User: How can a minibinder grip a surface where greasy side chains lie among lysines and arginines? The target is a BRCT domain-containing protein.

Target sequence: MIVGVQGTSSFDDYKVFLRAMGVALSGMPENDEYFYIYSAGPAKVNAMVMEFVNVSEKGMKSRGKKIKMYKVAPSWIAENFSEINYFAFLSKPSESNSKLVSEAQLNNVEVGIFKY

Starting binder: SRRERLKAFLSKIKSTFLIVFWEQLKNAPLATLRDIRAEYQRVGARTADDTDPGSDNSPATRKFARKFAKFLGSLIAYREREGAQ

The predicted pose of the binder on its target:
């Protein structure tokens, strides 16, 4: 399963981030062997993804599965929607959505919008 | 024994995402688990026309929230039983 993630520079709520990861991971077919997260930043969101991967690795391995992070530019997400199974956008409630949100929807990528 | 009761609880966790979240939550304070459960019960009970700002309300999010709230109920019951020992 391939997951795209993007946040805003003001987003800093790890609990909301975990909700997004839980939604994504709950959609993983049990016969899928990998859960790969392509994180388009910014740095705080990349750090949250790295922590989630590090803490989750034991549980994933106990089920014979791999979890891994890749840092990417936002343009990589825009160029690779056909590979992405779920896209999560994370921001404060008052912030506009990234144009990647609407572009993902136009390319029939399942999108989650998480505001805190 | 405590070890046997833990094994029995863990054996009931059938999905990959729940075992992952067990590792995240196993040492959380009981009050924190109750607050998280209440929040996910609210999210899981939303309908499609509950589109209040600030949170995803997709079918996938509602389904996850219901499964996760049920799991949290089991975790809380397990923790309460162990805390009474």
């Amino acid at each position: 399963m391939i997951v795209g993630v993007q946040g805003t520079s003001s987003f800093d709520d790890y609990k909301v981030f975990l909700r997004a990861m839980g939604v994504a991971l709950s959609g993983m077919p049990e016969n899928d062997e990998y859960f790969y997260i392509y994180s388009a930043g910014p740095a705080k969101v990349n750090a949250m993804v790295m922590e989630f991967v590090n803490v989750s690795e034991k549980g994933m391995k106990s089920r014979g599965k791999k979890i891994k992070m890749y840092k990417v530019a936002p343009s990589w997400i825009a160029e690779n929607f056909s590979e992405i199974n779920y896209f999560a956008f994370l921001s404060k409630p008052s912030e506009s959505n990234s144009k990647l949100v609407s572009e993902a929807q136009l390319n029939n990528v399942e999108v989650g919008i998480f505001k805190y | 024994s405590r070890r046997e009761r833990l094994k029995a609880f863990l054996s009931k966790i059938k999905s990959t995402f729940l075992i992952v979240f067990w590792e995240q939550l196993k040492n959380a304070p009981l009050a924190t688990l109750r607050d998280i459960r209440a929040e996910y019960q609210r999210v899981g009970a939303r309908t499609a026309d509950d589109t209040d700002p600030g949170s995803d309300n997709s079918p996938a999010t509602r389904k996850f929230a219901r499964k996760f709230a049920k799991f949290l109920g089991s975790l809380i019951a397990y923790r309460e039983r162990e805390g009474a020992q």

Advisor: It has to cover nonpolar groups while leaving charged ones access to water or a partner. Here target L18, V23, L25 and F52 share the site with target R19, K58 and R63. All structures and binding changes described are computed from predicted interfaces, not measured.

User: Compare each round with the best design so far. How's binding affected by the binder substitutions K14E and F64R together?

Advisor: Very negatively, in the prediction. Binder K14 makes a backbone hydrogen bond to target R63, and binder F64 rests on target G22, V23 and S26. The variant cannot be placed reliably, so its contacts are unknown and neither substitution can be singled out.

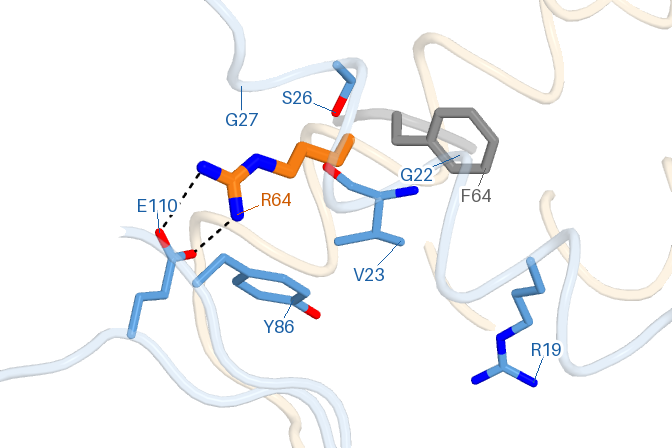
F64R near target G22, V23 and S26, with the old side chain gray, the new one orange and target residues blue. Only one of the repeated predictions is pictured each time, with dashes for its possible hydrogen bonds; the text follows the consensus of the predictions, so the two can differ.

User: Does E39D impair binding?

Advisor: No, it improves predicted binding and is carried forward. Either acid in helix 3 forms a salt bridge with target R19, and binder E23 gains one with target K58. The shorter side chain may let the binder settle more favorably.

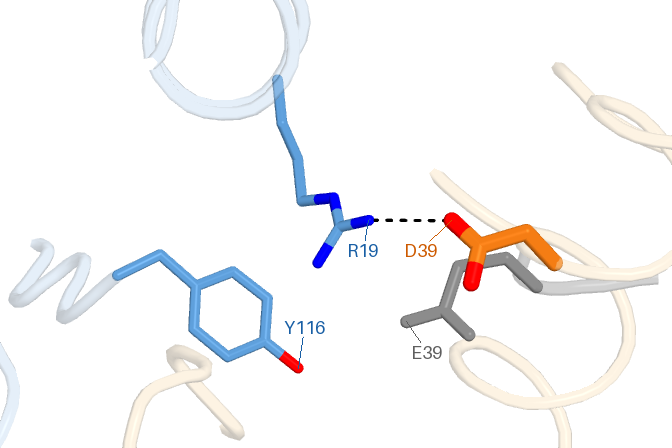
E39D with target R19 and Y116.

User: Where does F17E stand against the best design so far?

Advisor: About level in predicted binding, so it is not kept. Both side chains lie against target L25 and S26, suggesting that glutamate's carbon stem can stand in for the ring on helix 2.

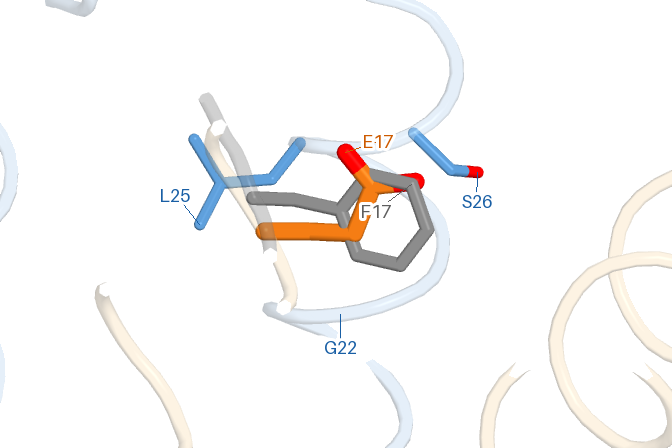
F17E with target G22, L25 and S26.

User: Indicate whether F21M raises, lowers or preserves binding.

Advisor: It lowers predicted binding sharply. This helix 2 position trades contact with target G22 for target L18, while binder I13 loses its hydrogen bond to target R63 and binder E23 its salt bridge. In this design, the rigid ring may help position the helix.

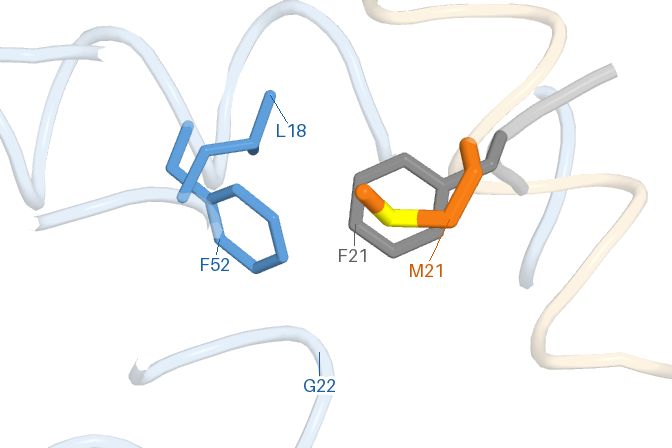
F21M with target L18, G22 and F52.

User: How's binding affected by D56W?

Advisor: Negatively, by a large predicted margin. From a binder loop, D56 touches target G112 and F114 and hydrogen bonds to the backbone of target I113. Tryptophan lies against target G112 and I113 without those bonds, and its bulk probably cannot replace polar pairing with the strand.

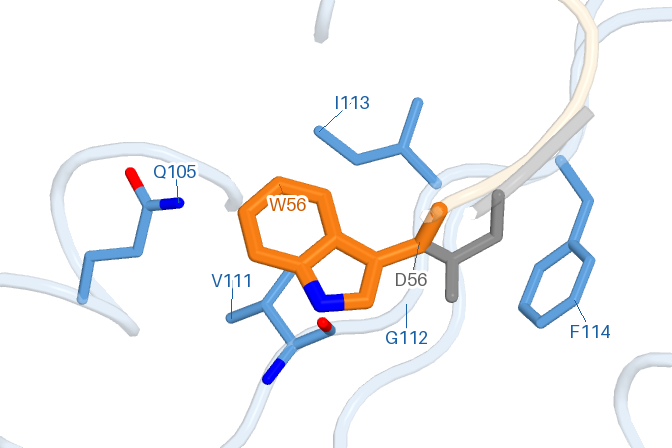
D56W with target G112, I113 and F114.

User: Does T61D impair binding?

Advisor: Yes, modelled binding is severely impaired. Binder T61, in helix 4, sits against target V23, which aspartate hardly reaches. Losing threonine's methyl group and placing a charge beside a nonpolar side chain are both likely costs.

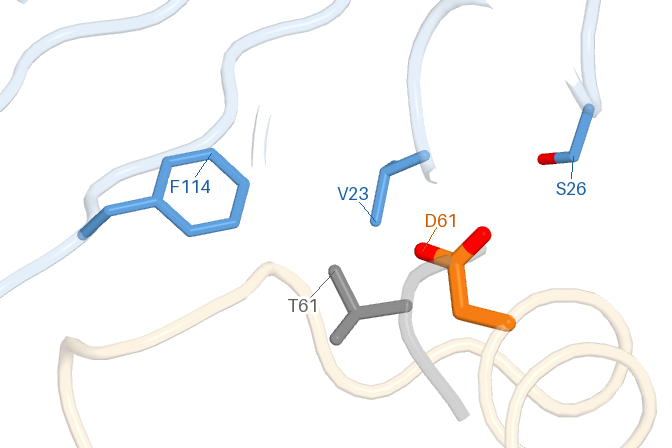
T61D with target V23, S26 and F114.

User: Where does the variant with D56H and F64Y stand?

Advisor: Far behind the best design so far in predicted binding. Tyrosine keeps the ring's contacts with target G22, V23 and S26, but histidine only grazes target I113 and F114, losing the hydrogen bonds. That echoes D56W, although F64Y may share the blame.

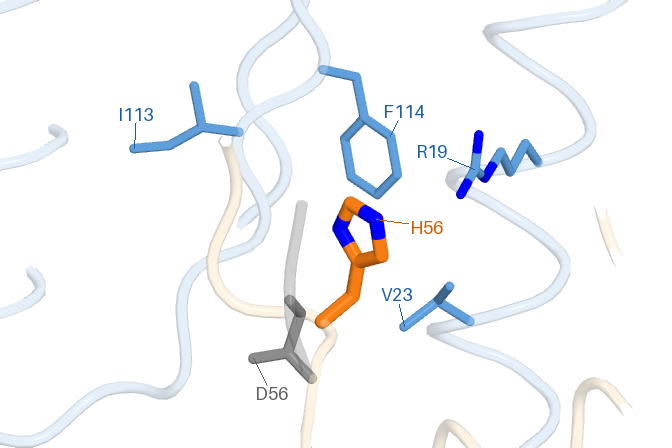
D56H with target I113 and F114, the old binder laid onto the new pose.

User: Do V20I and F21M together raise, lower or preserve binding?

Advisor: They lower predicted binding. Binder I20 keeps valine's contacts with target L25, S56, G59 and M60 and adds target F52, but binder M21 only brushes the surface. The same bonds from binder I13 and E23 disappear as with F21M alone, which suggests methionine is the liability here.

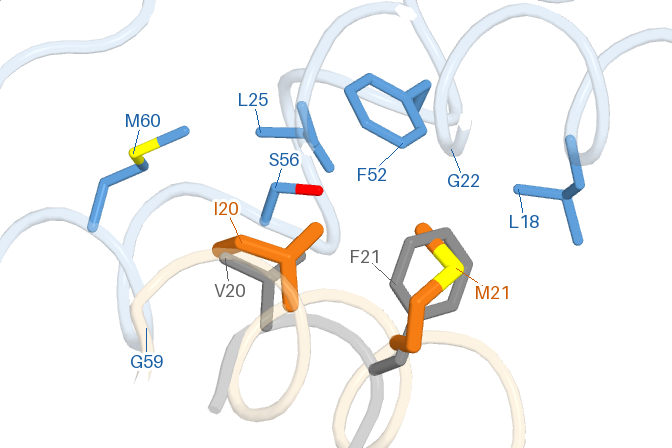
V20I and F21M with target G22, L25, F52 and M60.

User: How's binding affected by G54E?

Advisor: It isn't, really, in the prediction, so glycine stays. The binder loop gives up a backbone hydrogen bond with target K115 and gains contact with target P93, perhaps an even exchange.

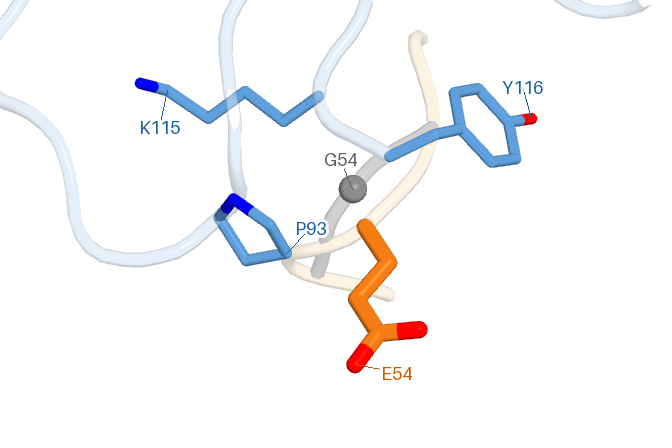
G54E with target P93, K115 and Y116.

User: Does S15Q impair binding?

Advisor: No, computed binding improves, and S15Q joins E39D. Serine and glutamine in this binder loop both only skim target E30 and R63, and binder T16 loses contact with target M60. The contacts don't explain the gain.

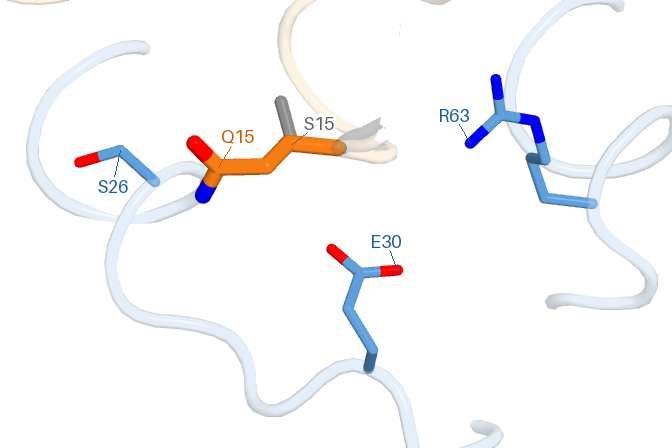
S15Q with target S26, E30 and R63.

User: Where does Y40E stand against the best design so far?

Advisor: Ahead in predicted binding, and it is kept. Tyrosine on helix 3 leans on target R19; glutamate keeps that contact and adds a salt bridge, a plausible source of the gain. Binder D39 gives up its own bridge to that arginine and pairs with target K15, while binder Q24 gains a hydrogen bond to target Y14.

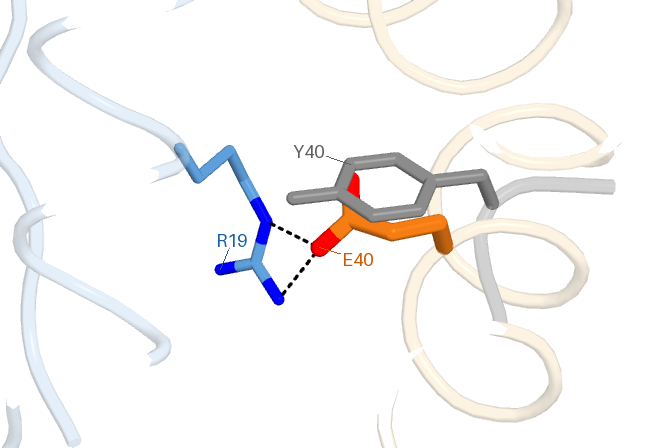
Y40E with target R19.

User: On this background, does F17E raise, lower or preserve binding?

Advisor: It preserves predicted binding and is not adopted. Glutamate again takes over the ring's contacts with target L25 and S26, while binder T16 loses touch with target K65.

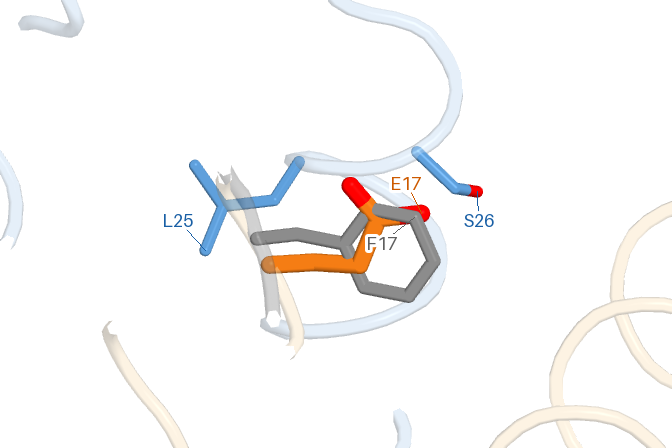
F17E with target L25 and S26.

User: How's binding affected by V20A with D39G?

Advisor: Negatively, as modelled. Binder V20 nestles among target L25, F52, S56 and M60, and alanine reaches only the last. Glycine at binder position 39 forfeits the salt bridge with target K15. Either loss could account for the decline.

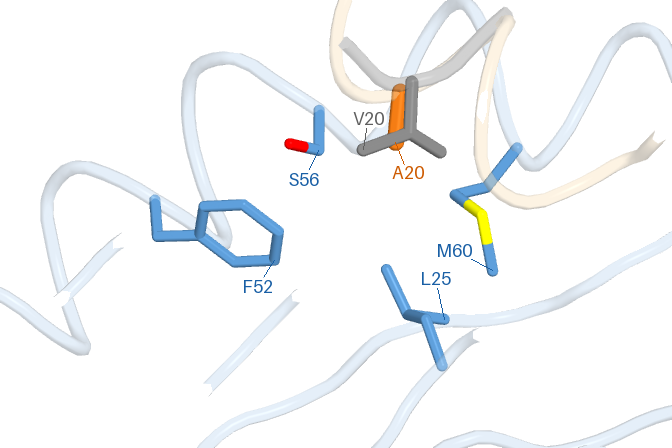
V20A with target L25, F52, S56 and M60.

User: Does combining F17E and F21M impair binding?

Advisor: No, it improves predicted binding, and both are carried forward. Binder E17 still meets target L25 and S26, binder M21 keeps target L18 but leaves target G22, and binder T16 regains target M60.

Since F17E alone is neutral, methionine appears to help here, despite its earlier cost. It may depend on binder E17, one helical turn away, or on S15Q and Y40E; the contacts don't settle which.

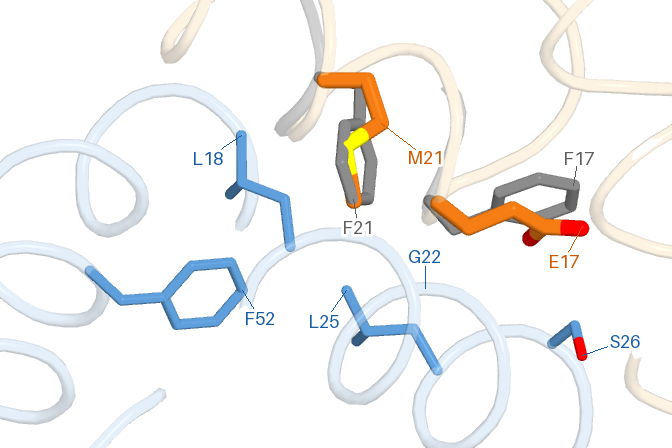
F17E and F21M with target L18, G22, L25 and S26.

User: Where does K14G stand?

Advisor: Level with the best design so far in predicted binding, so lysine stays. The loop's hydrogen bond to target R63 uses the binder backbone, which glycine also supplies.

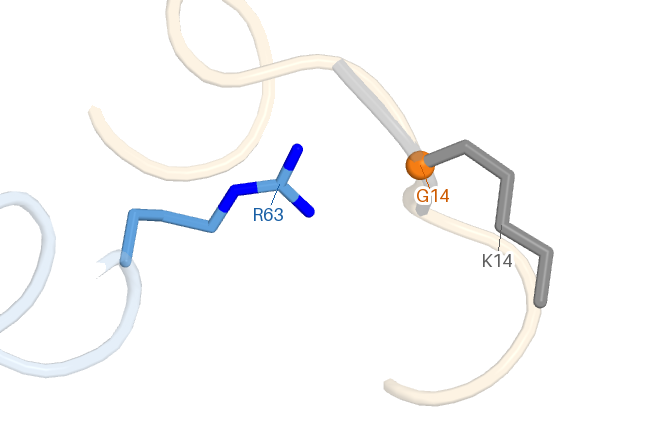
K14G with target R63.

User: Indicate whether I13K raises, lowers or preserves binding.

Advisor: It lowers expected binding. Binder I13 also bonds to target R63 through its backbone, but lysine makes no lasting contact with the target. A positive charge near the arginine, or the loss of isoleucine's nonpolar bulk, may shift the loop.

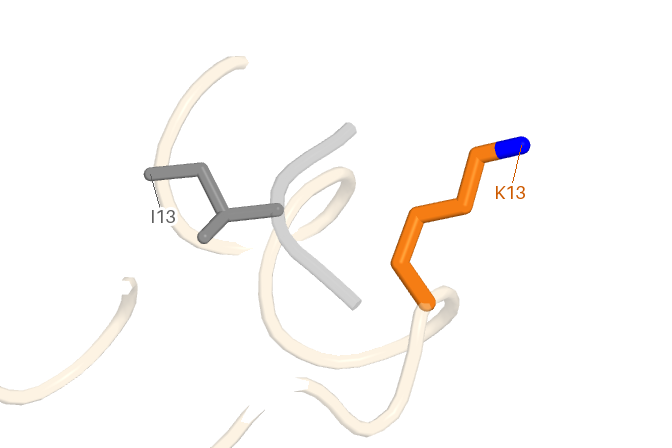
I13K, the old binder laid onto the new pose, with no target residue close enough to draw.

User: How's binding affected by A60G?

Advisor: Hardly at all in the prediction, so alanine stays. It makes only glancing contact from helix 4 with target V23 and E110, so there is probably little to lose when glycine drops that contact.

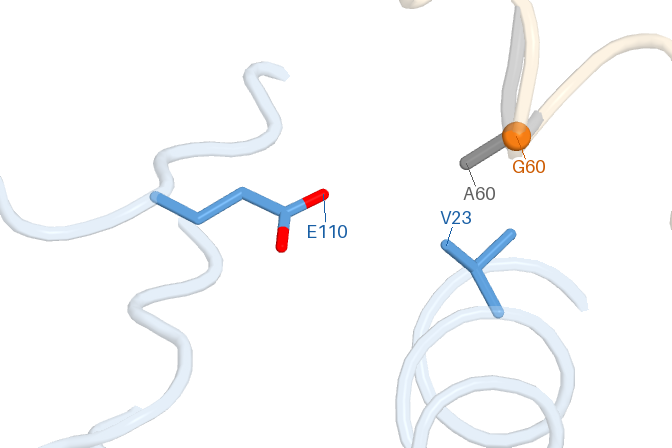
A60G with target V23 and E110.

User: Does G54F impair binding?

Advisor: No; predicted binding is left intact, and glycine is retained. Glycine now scarcely meets target K115, whereas phenylalanine lies against target P93 and Y116. As with G54E, new side-chain contact here brings no evident benefit.

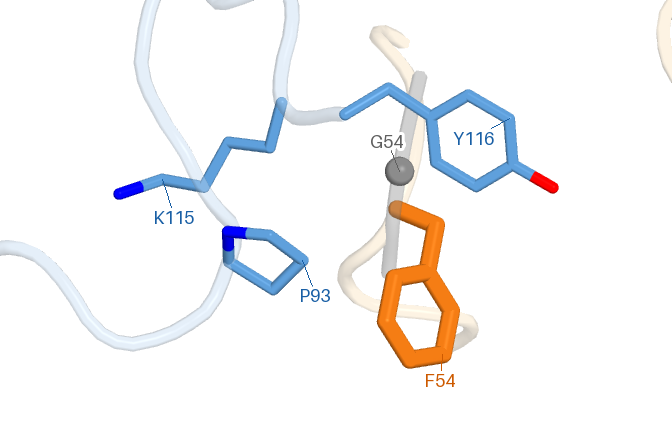
G54F with target P93, K115 and Y116.

User: Where does V20I alone stand against the best design so far?

Advisor: Level in predicted binding, so valine stays. Isoleucine keeps valine's contacts and adds target G59, while binder T16 loses target M60 and binder E23 loses target K58. The extra carbon seems to fit, but at its neighbors' expense.

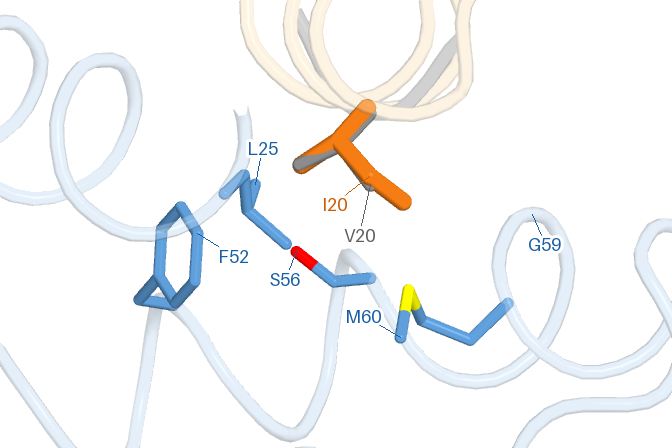
V20I with target L25, F52, S56, G59 and M60.

User: Which design is best overall?

Advisor: The one carrying S15Q, F17E, F21M, E39D and Y40E. Its predicted binding is far better than the starting design's, and its interface is modelled with confidence.

Its sequence: SRRERLKAFLSKIKQTELIVMWEQLKNAPLATLRDIRADEQRVGARTADDTDPGSDNSPATRKFARKFAKFLGSLIAYREREGAQ

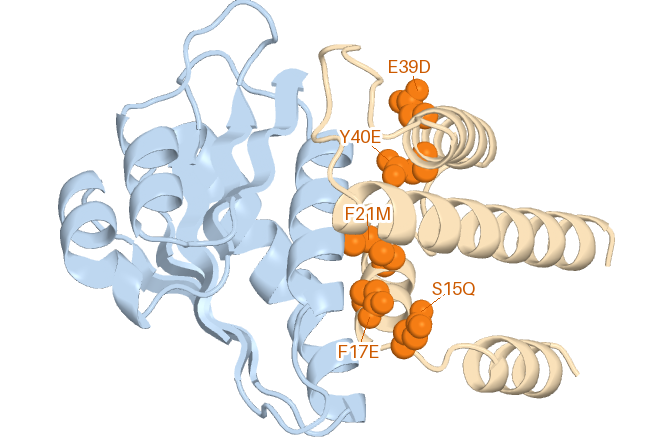
The whole final complex, target pale blue and binder pale orange, with side chains that differ from the start as orange spheres.

User: What does this target want from a binder?

Advisor: The predictions favor nonpolar packing with acids placed to meet the target's positive charges. Binder D39 and E40 pair with target K15 and R19. Valine or isoleucine at binder position 20 fits among target L25, F52 and M60, while binder T61 and F64 cover target V23. Hydrogen bonds tie binder D56 to target I113, binder Q24 to target Y14, and the backbone of binder I13 and K14 to target R63.

They disfavor large rings at binder position 56, aspartate at 61, lysine at 13, and trimming 20 and 39 together. Binder positions 14, 17, 54 and 60 tolerate the single substitutions tried. Methionine at binder position 21 is favored only in the design that also has Q15, E17 and E40, so it should be judged together with the residues around it.